# Antibody Fv changes at the interface with a ribonuclease regulator domain protein

The target was the Regulator of ribonuclease activity B domain-containing protein from Paracoccaceae.

Target sequence (residues cited without a prefix): MDLKQQKAETEQVFREIQSMESLPEKACINFQFVTDEPKADWDGFTEAAEAAGYTVEWYEADDEDDEDCLEITTGPVVLTFENLWAEEEKLTLMAAIYGFIADGWGFFEEE

Starting Fv (heavy chain H: and light chain L:, each numbered sequentially): VH: QVQLVQSGAEVKKPGASVKVSCKASGYTKLNFIEHWVRQAPGQGLEWMGYILFLFVFPKYNEKFKGKATMTSDTSASTAYMELSSLRSDDTAVYYCARQASPFEPLKYWGQGTTVTVSS VL: DIVMTQSPSTLSASVGDRVTITCKASQSIYGSPAWYQQKPGKAPKLLISDDSEDQSGVPSRFSGSGSGTEFTLTISSLQPDDFATYFCQQQYLGPSTFGQGTKLEIK

A model of the two together, with the target as the first chain:
């Protein structure tokens, strides 16, 4: 994955959302990772992400057209592009070792 | 082209510790996995585990949990493996090894470090 | 853990012979194992991988084959430089494991 291109795309989306809505000051950020690599190491990536302090959930596809994915969620962070990208970059690099690619992100306020 | 150079041979008494280093030279990305493999005298190869070099995150073969401690120092391009509470059956050659890319076999090997544990 | 069992443990052959070393996995593995050559006092050297076409510096007389649980390394015409110990390795499921090795002795 080209990190420079990914950063530009994330910034564009983040700035568009920021321009259209009030963003929360803090949020948990969730990232989705997918793989088409049969040798991908689901347990390895889960273990590494949990060791780094993330929450990991596995989602099995509901039908043949969907991909199974691994969702990784941060604790609450100050919601800025810089913090979003810092988390995304870290997880993208870790994911590549285990055969996963980034497939999107979102955020939510924790109660 | 990656070249792995390990620290020199060690002779230790039972109960001591040893720390083996594995320094990379040449073009080296930091986002890679460093493996450790041992070979007891006259025996085969045994995978000990790996470390995610950039994140300093080890994964151990269960047999070596508590015996081995793997670390890395990105500024020195060096991985380390420490063996604690040495016993005579820890006598072996210890290799570091690295894949050329994810999911490929171990292409780059250090020259090996002989650790001898004797009274 | 997947156990890789090599056979034979020792193989004696003459220069020019075709030799075959077998590696059996305790359960199906995805893809093929890697094969390594090790000479006395030296680190193992990678010979064969799933993508064996990109192994520069490996003589064409070495080839790997097989699938599922049974795999072979073949040396089509044995040379004096081939005297060594050979290991297979799986690294696709669970902890990586090596076969116990096959010592190839030249008659």
């Amino acid at each position: 994955m080209d990190l420079k291109q990914q950063k530009a795309e994330t910034e564009q989306v983040f700035r568009e959302i920021q321009s259209m809505e009030s963003l929360p000051e803090k949020a948990c950020i969730n990232f989705q990772f997918v793989t088409d690599e049969p040798k991908a190491d689901w347990d390895g990536f889960t273990e590494a992400a949990e060791a780094a302090g993330y929450t990991v959930e596995w989602y099995e596809a509901d039908d043949e057209d969907d991909e199974d994915c691994l969702e990784i969620t941060t604790g609450p962070v100050v919601l800025t592009f810089e913090n979003l990208w810092a988390e995304e970059e870290k997880l993208t690099l870790m994911a590549a070792i285990y055969g996963f690619i980034a497939d999107g992100w979102g955020f939510f306020e924790e109660e | 082209q990656v070249q792995l150079v390990q620290s020199g041979a060690e002779v230790k008494k039972p109960g001591a510790s040893v720390k083996v280093s594995c320094k990379a030279s040449g073009y080296t990305k930091l986002n890679f996995i460093e493996h450790w493999v041992r070979q007891a005298p006259g025996q085969g190869l045994e995978w000990m585990g790996y470390i995610l070099f950039l994140f300093v995150f080890p994964k151990y073969n269960e047999k070596f949990k508590g015996k081995a401690t793997m670390t890395s120092d990105t500024s020195a391009s060096t991985a380390y493996m420490e063996l604690s509470s040495l016993r005579s059956d820890d006598t072996a050659v210890y290799y570091c090894a690295r894949q050329a890319s994810p999911f490929e076999p171990l292409k780059y090997w250090g020259q090996g470090t002989t650790v001898t544990v004797s009274s | 853990d997947i156990v890789m069992t090599q056979s034979p443990s020792t193989l004696s052959a003459s220069v020019g012979d075709r030799v075959t070393i077998t590696c059996k996995a305790s359960q199906s593995i995805y893809g093929s194992p890697a094969w390594y050559q090790q000479k006395p006092g030296k680190a193992p050297k990678l010979l064969i991988s799933d993508d064996s076409e990109d192994q520069s510096g490996v003589p064409s007389r070495f080839s790997g084959s097989g699938s599922g649980t049974e795999f072979t390394l073949t040396i089509s015409s044995l040379q004096p430089d081939d005297f060594a110990t050979y290991f297979c390795q799986q690294q696709y499921l669970g902890p990586s494991t090596f076969g116990q090795g096959t010592k190839l002795e030249i008659k």

All structures and binding outcomes were computed predictions, not laboratory measurements.

## Design 1: H:L52->I, H:F103->L, L:S32->Y

These changes left the predicted hold on the target about as it was in the starting Fv, which remained the incumbent. H:I52 kept Y98 but lost I97. The smaller H:L103 gave up A40 and G99 but made a backbone hydrogen bond to K39. A new H:Y50 hydrogen bond to Y98 may also have offset the lost packing.

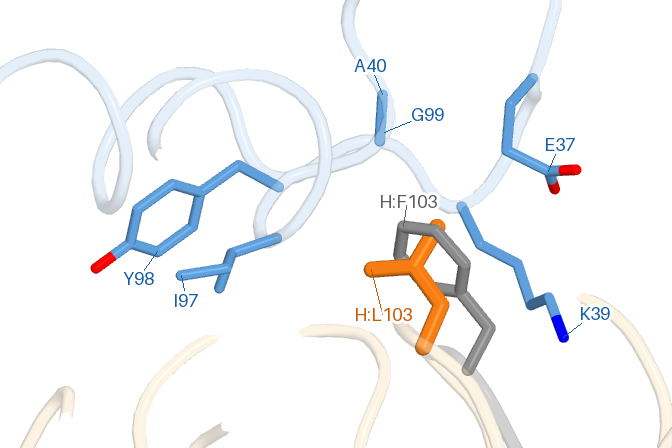
H:F103->L beside E37, K39 and Y98, with the old side chain gray, the new one orange and target residues blue. Throughout, dashed lines are the polar contacts of just the one model drawn; the text follows the consensus of the predictions, so the two can differ.

## Design 2: H:F103->L, L:S32->Y, L:Y92->I

This combination made predicted binding stronger and became the incumbent. H:L103 retained E37, K39 and Y98, and H:Y50 again bonded to Y98. L:I92 lost the tyrosine's contact with K39, and L:Y32 made no lasting contact. The advantage over design 1 presumably came from keeping H:L52 or introducing L:I92.

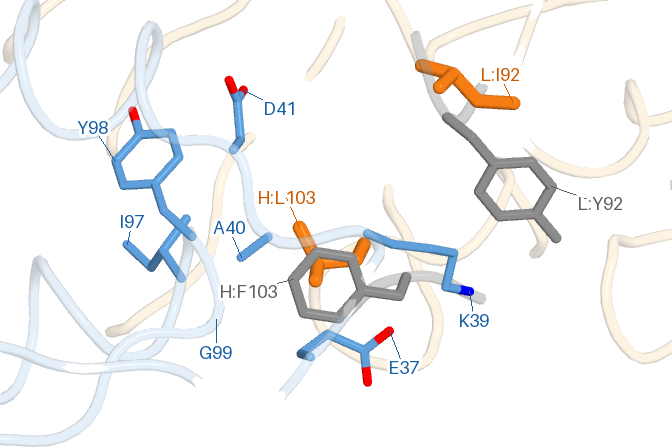
H:F103->L and L:Y92->I with target E37, K39, D41 and Y98.

## Design 3: H:P102->T, L:Y30->E

With this pair applied, contact with the target was expected to strengthen, and both changes were carried forward. Proline, which lacks a backbone NH, had rested against A96 and I97. H:T102, offering both an NH and a hydroxyl, hydrogen-bonded to the I97 backbone through main chain and side chain, and packed against Y98. L:E30 traded P38 for K39, which also formed a salt bridge with L:D50. Either change could have supplied the gain.

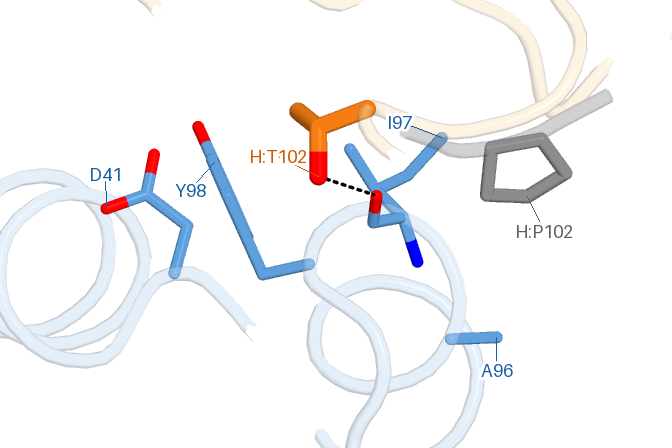
H:P102->T with target D41, A96, I97 and Y98.

## Design 4: H:N31->L, H:L52->I, H:S101->E

These changes left the modelled hold far looser than the incumbent's. H:N31 had hydrogen-bonded to the L93 backbone and touched L93 and I97, while H:S101 had lain against I97. Neither replacement engaged the target, and H:T102 lost its hydrogen bonds. Added I97 packing by H:I52 and H:F55 apparently could not compensate.

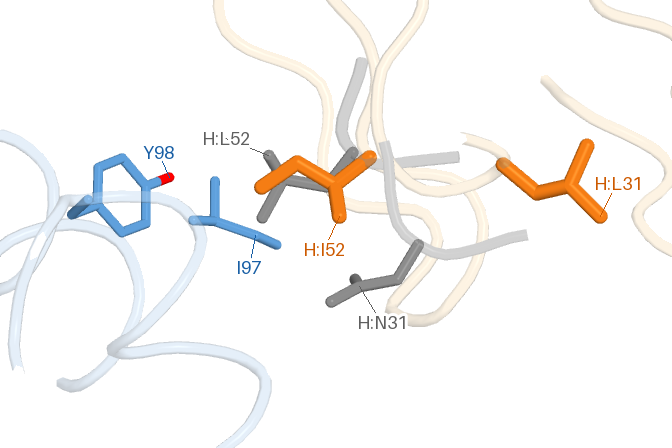
H:N31->L and H:L52->I with target I97 and Y98, the old binder superposed on the new pose.

## Design 5: H:N31->I, L:L93->K

This pair made predicted binding much weaker. H:I31 touched target L93 and A96, but its hydrocarbon side chain could not reproduce the asparagine's hydrogen bond, a plausible cause of the decline. L:K93 also lost the leucine's marginal contact with D41.

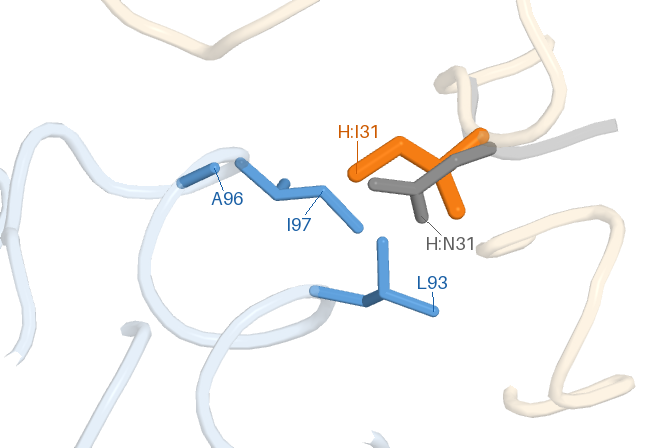
H:N31->I with target L93, A96 and I97.

## Design 6: H:N31->L, L:L93->K

With these changes, contact was expected to weaken. H:L31 preserved packing against target L93 and I97 but not the hydrogen bond, and L:K93 again made no lasting contact. Better-preserved packing may explain why leucine cost less than isoleucine.

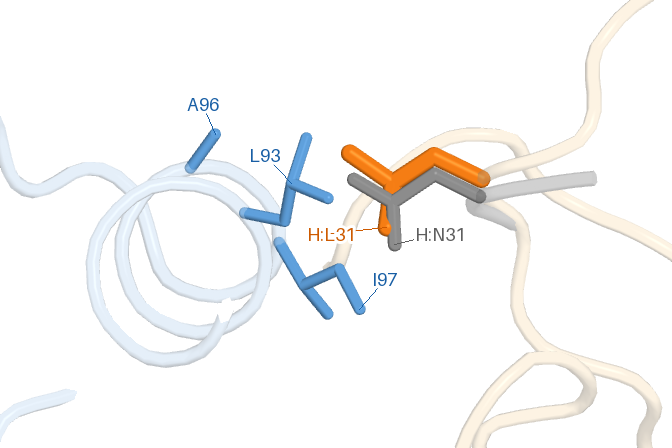
H:N31->L with target L93, A96 and I97.

## Design 7: H:T28->D, H:L106->F, L:Q91->Y

These changes tightened the predicted hold, giving a new incumbent. None of the three positions steadily touched the target before or after, so contacts did not explain the gain. The new aromatic rings may have supported the binding loops.

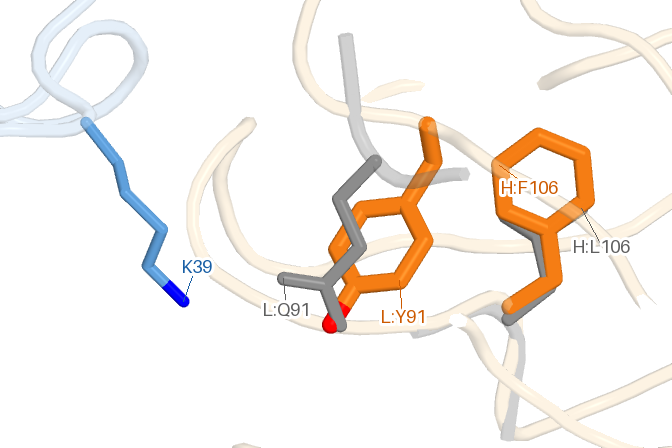
L:Q91->Y and H:L106->F with target K39.

## Design 8: H:F53->A, L:D54->L

This pair made computed binding weaker. Neither position engaged the target in either form, and H:L54 even gained contact with L93. Any cost of removing the ring or the charge was probably indirect.

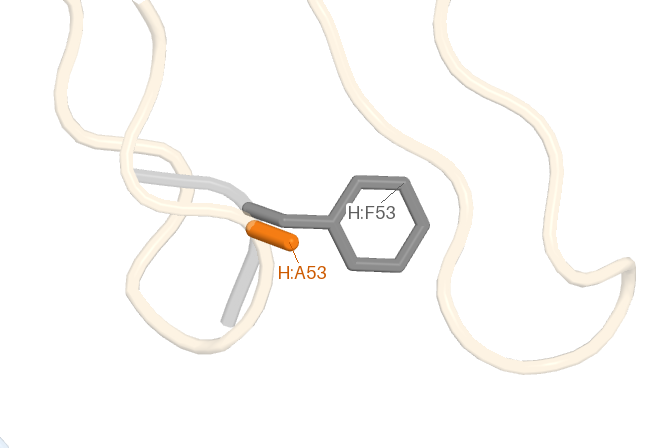
H:F53->A, with no target residue near enough to draw.

## Design 9: H:Q99->E, H:T102->P, H:E104->G

With these changes, contact was predicted to weaken sharply. Proline removed the hydrogen bonds to I97 and only grazed A96 and I97. H:G104 brushed K39, and H:E99 stayed off the target. H:S101 also lost I97, H:L103 lost E37 and H:F55 lost K90, suggesting a wider disturbance.

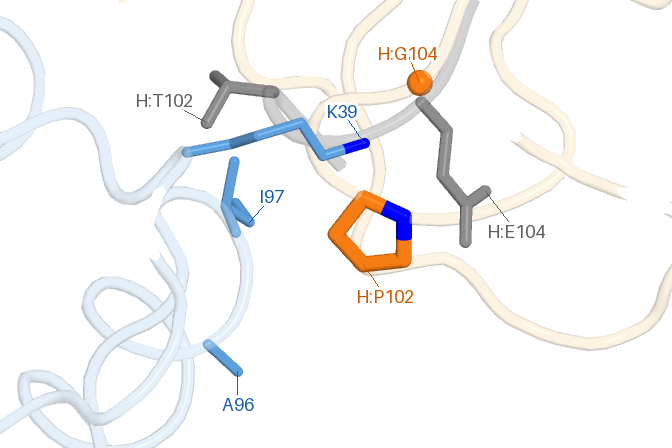
H:T102->P and H:E104->G with target K39, A96 and I97, the old binder superposed on the new pose.

## Design 10: H:N31->L, H:L52->I, H:P58->V

This set left the modelled hold looser. H:L31 kept its neighbors but lost the hydrogen bond to L93, H:I52 added I97 to its Y98 contact, and H:V58 lay outside the interface. Extra nonpolar contact again seemed a poor substitute for the bond.

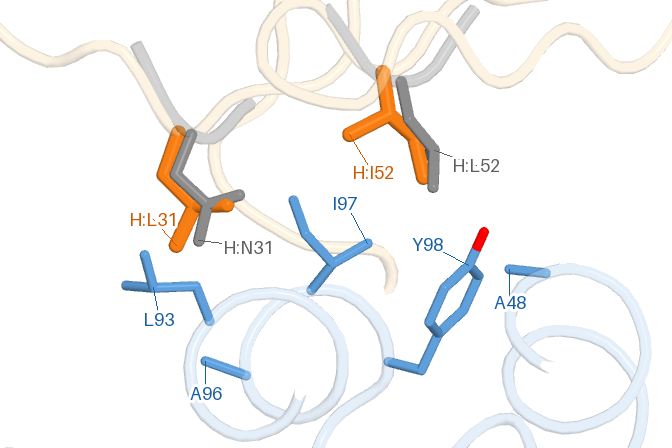
H:N31->L and H:L52->I with target L93, I97 and Y98.

## Design 11: H:S101->E, H:T102->P

This pair made predicted binding little different, and the incumbent stood. H:E101 lost I97, while H:P102 packed against that residue without the threonine's hydrogen bonds. New contacts of H:L52 with I97 and H:L103 with Y98 may have compensated. Proline alone therefore seemed unlikely to explain design 9.

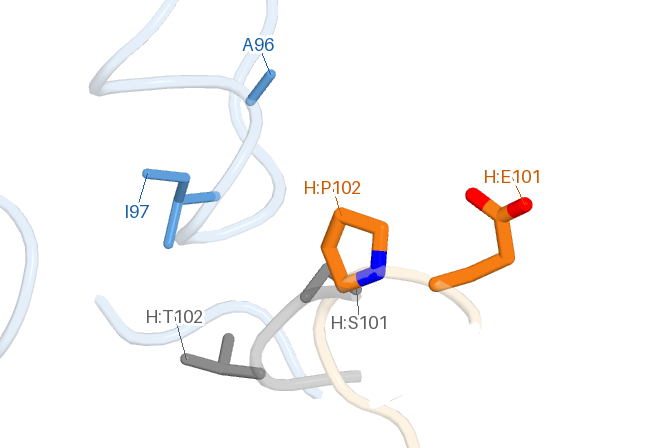
H:T102->P and H:S101->E with target A96 and I97, the old binder superposed on the new pose.

## Design 12: H:N31->L, H:L52->I

With these two changes, contact was expected to weaken greatly. As in design 10, H:L31 forfeited the bond to L93 while H:I52 gained I97. The contacts did not explain why the loss was larger without H:P58->V.

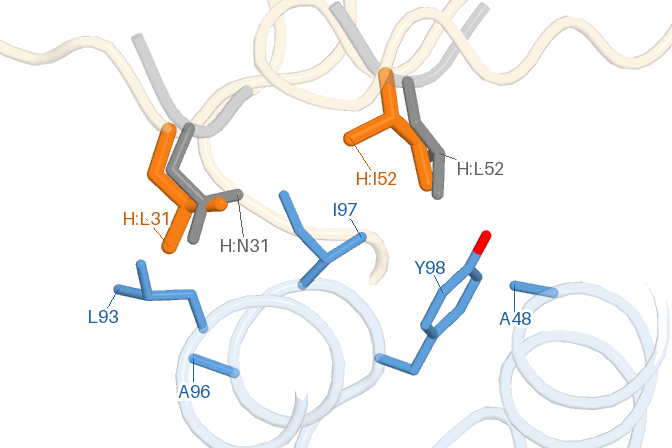
H:N31->L and H:L52->I with target A48, L93, I97 and Y98.

## Design 13: H:Q99->E, L:P33->V

These changes loosened the predicted hold. Neither site touched the target steadily, yet H:S101 lost I97 and H:T102 exchanged its hydrogen bonds to I97 for simple packing. One or both changes may have shifted the heavy chain's third binding loop.

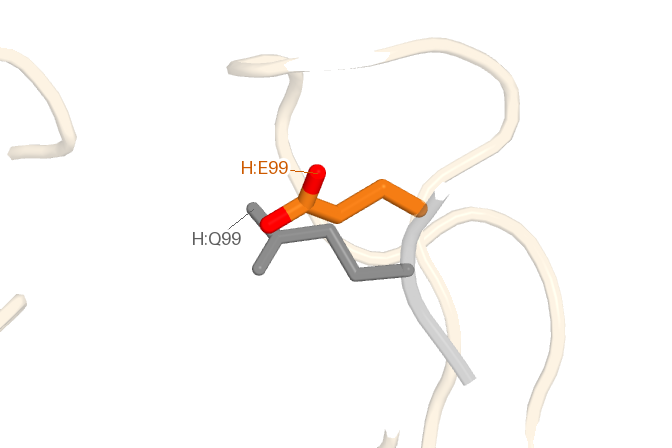
H:Q99->E, with no target residue near enough to draw.

## Design 14: H:F55->N, H:S101->Y, H:T102->D

This set made computed binding far weaker. H:F55 had covered K90, L93 and M94, whereas asparagine only bonded to the K90 backbone. H:Y101 touched A96 and I97. H:D102 kept the main-chain bond to I97 but placed its negative charge near D41, and the L:D50 salt bridge to K39 disappeared. Lost hydrophobic cover and charge repulsion were both plausible causes.

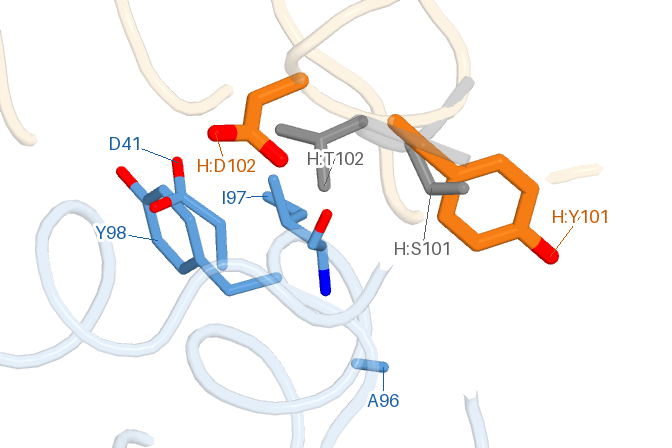
H:T102->D and H:S101->Y with target D41, A96, I97 and Y98.

## Design 15: H:F57->V, L:L93->K

With this pair, contact was expected to strengthen, and the design became the incumbent. H:F57 had only grazed A48, and valine lightly touched A48 and A51. Neither L:L93 nor L:K93 engaged the target. These contacts hardly explained the gain, but tolerance of the lysine here further implicated the loss of H:N31 in designs 5 and 6.

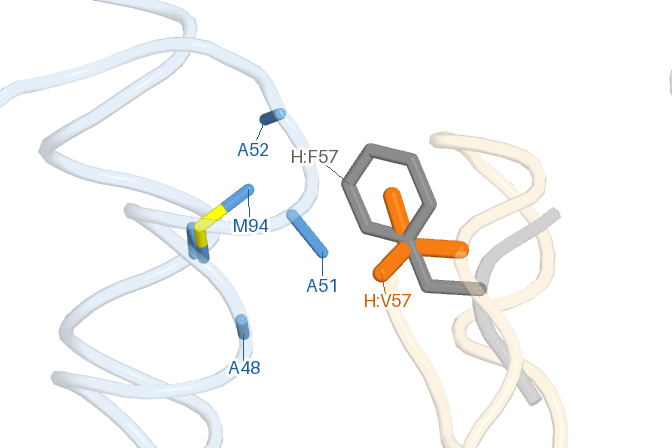
H:F57->V with target A48, A51, A52 and M94.

## Design 16: H:F55->I, H:A100->G

These changes left the predicted hold much looser. H:I55 kept L93 and M94 but no longer reached K90, and L:I92 lost a contact it had by then acquired with K39. H:G100, like alanine, only skimmed I97. Either the missing ring or glycine's flexibility could have been responsible.

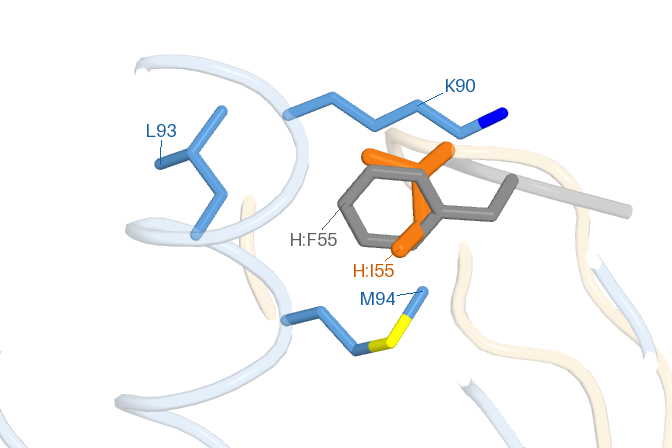
H:F55->I with target K90, L93 and M94.

## The combined changes

Design 15 was the best overall and was predicted to bind far better than the start. It carried H:T28->D, H:F57->V, H:P102->T, H:F103->L, H:L106->F, L:Y30->E, L:S32->Y, L:Q91->Y, L:Y92->I and L:L93->K.

Final sequence: VH: QVQLVQSGAEVKKPGASVKVSCKASGYDKLNFIEHWVRQAPGQGLEWMGYILFLFVVPKYNEKFKGKATMTSDTSASTAYMELSSLRSDDTAVYYCARQASTLEPFKYWGQGTTVTVSS VL: DIVMTQSPSTLSASVGDRVTITCKASQSIEGYPAWYQQKPGKAPKLLISDDSEDQSGVPSRFSGSGSGTEFTLTISSLQPDDFATYFCQQYIKGPSTFGQGTKLEIK

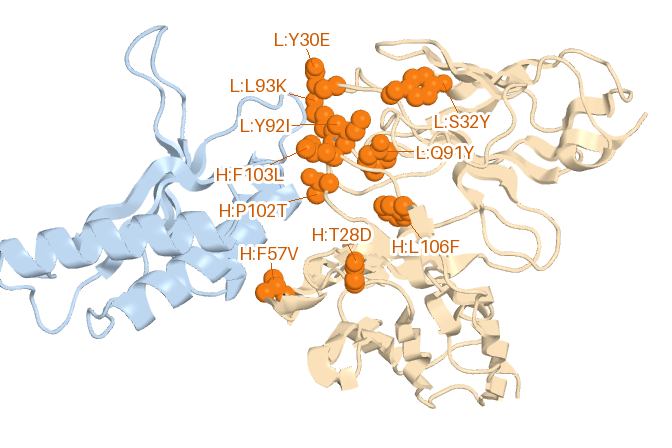
The final complex, with the target pale blue, the binder pale orange and side chains differing from the start as orange spheres.

The predictions favored hydrophobic cover of the target helix from K90 to Y98, supplied by an aromatic H:F55 and aliphatic H:I33 and H:L52. They paired this with hydrogen bonds from the H:N31 amide to the L93 backbone, H:Y50 to Y98, and H:T102 to the I97 backbone, although the threonine was replaceable in one context. On the target loops, H:L103 packed against E37, K39 and G99, and L:I92 against K39. Complementary charges joined L:D50 to K39 and H:K59 to E47.

The predictions disfavored hydrophobic replacements for H:N31, smaller residues in place of H:F55, an acid beside D41, and H:Q99->E. Each was tested only alongside other changes, and the case for keeping H:N31 was the best supported.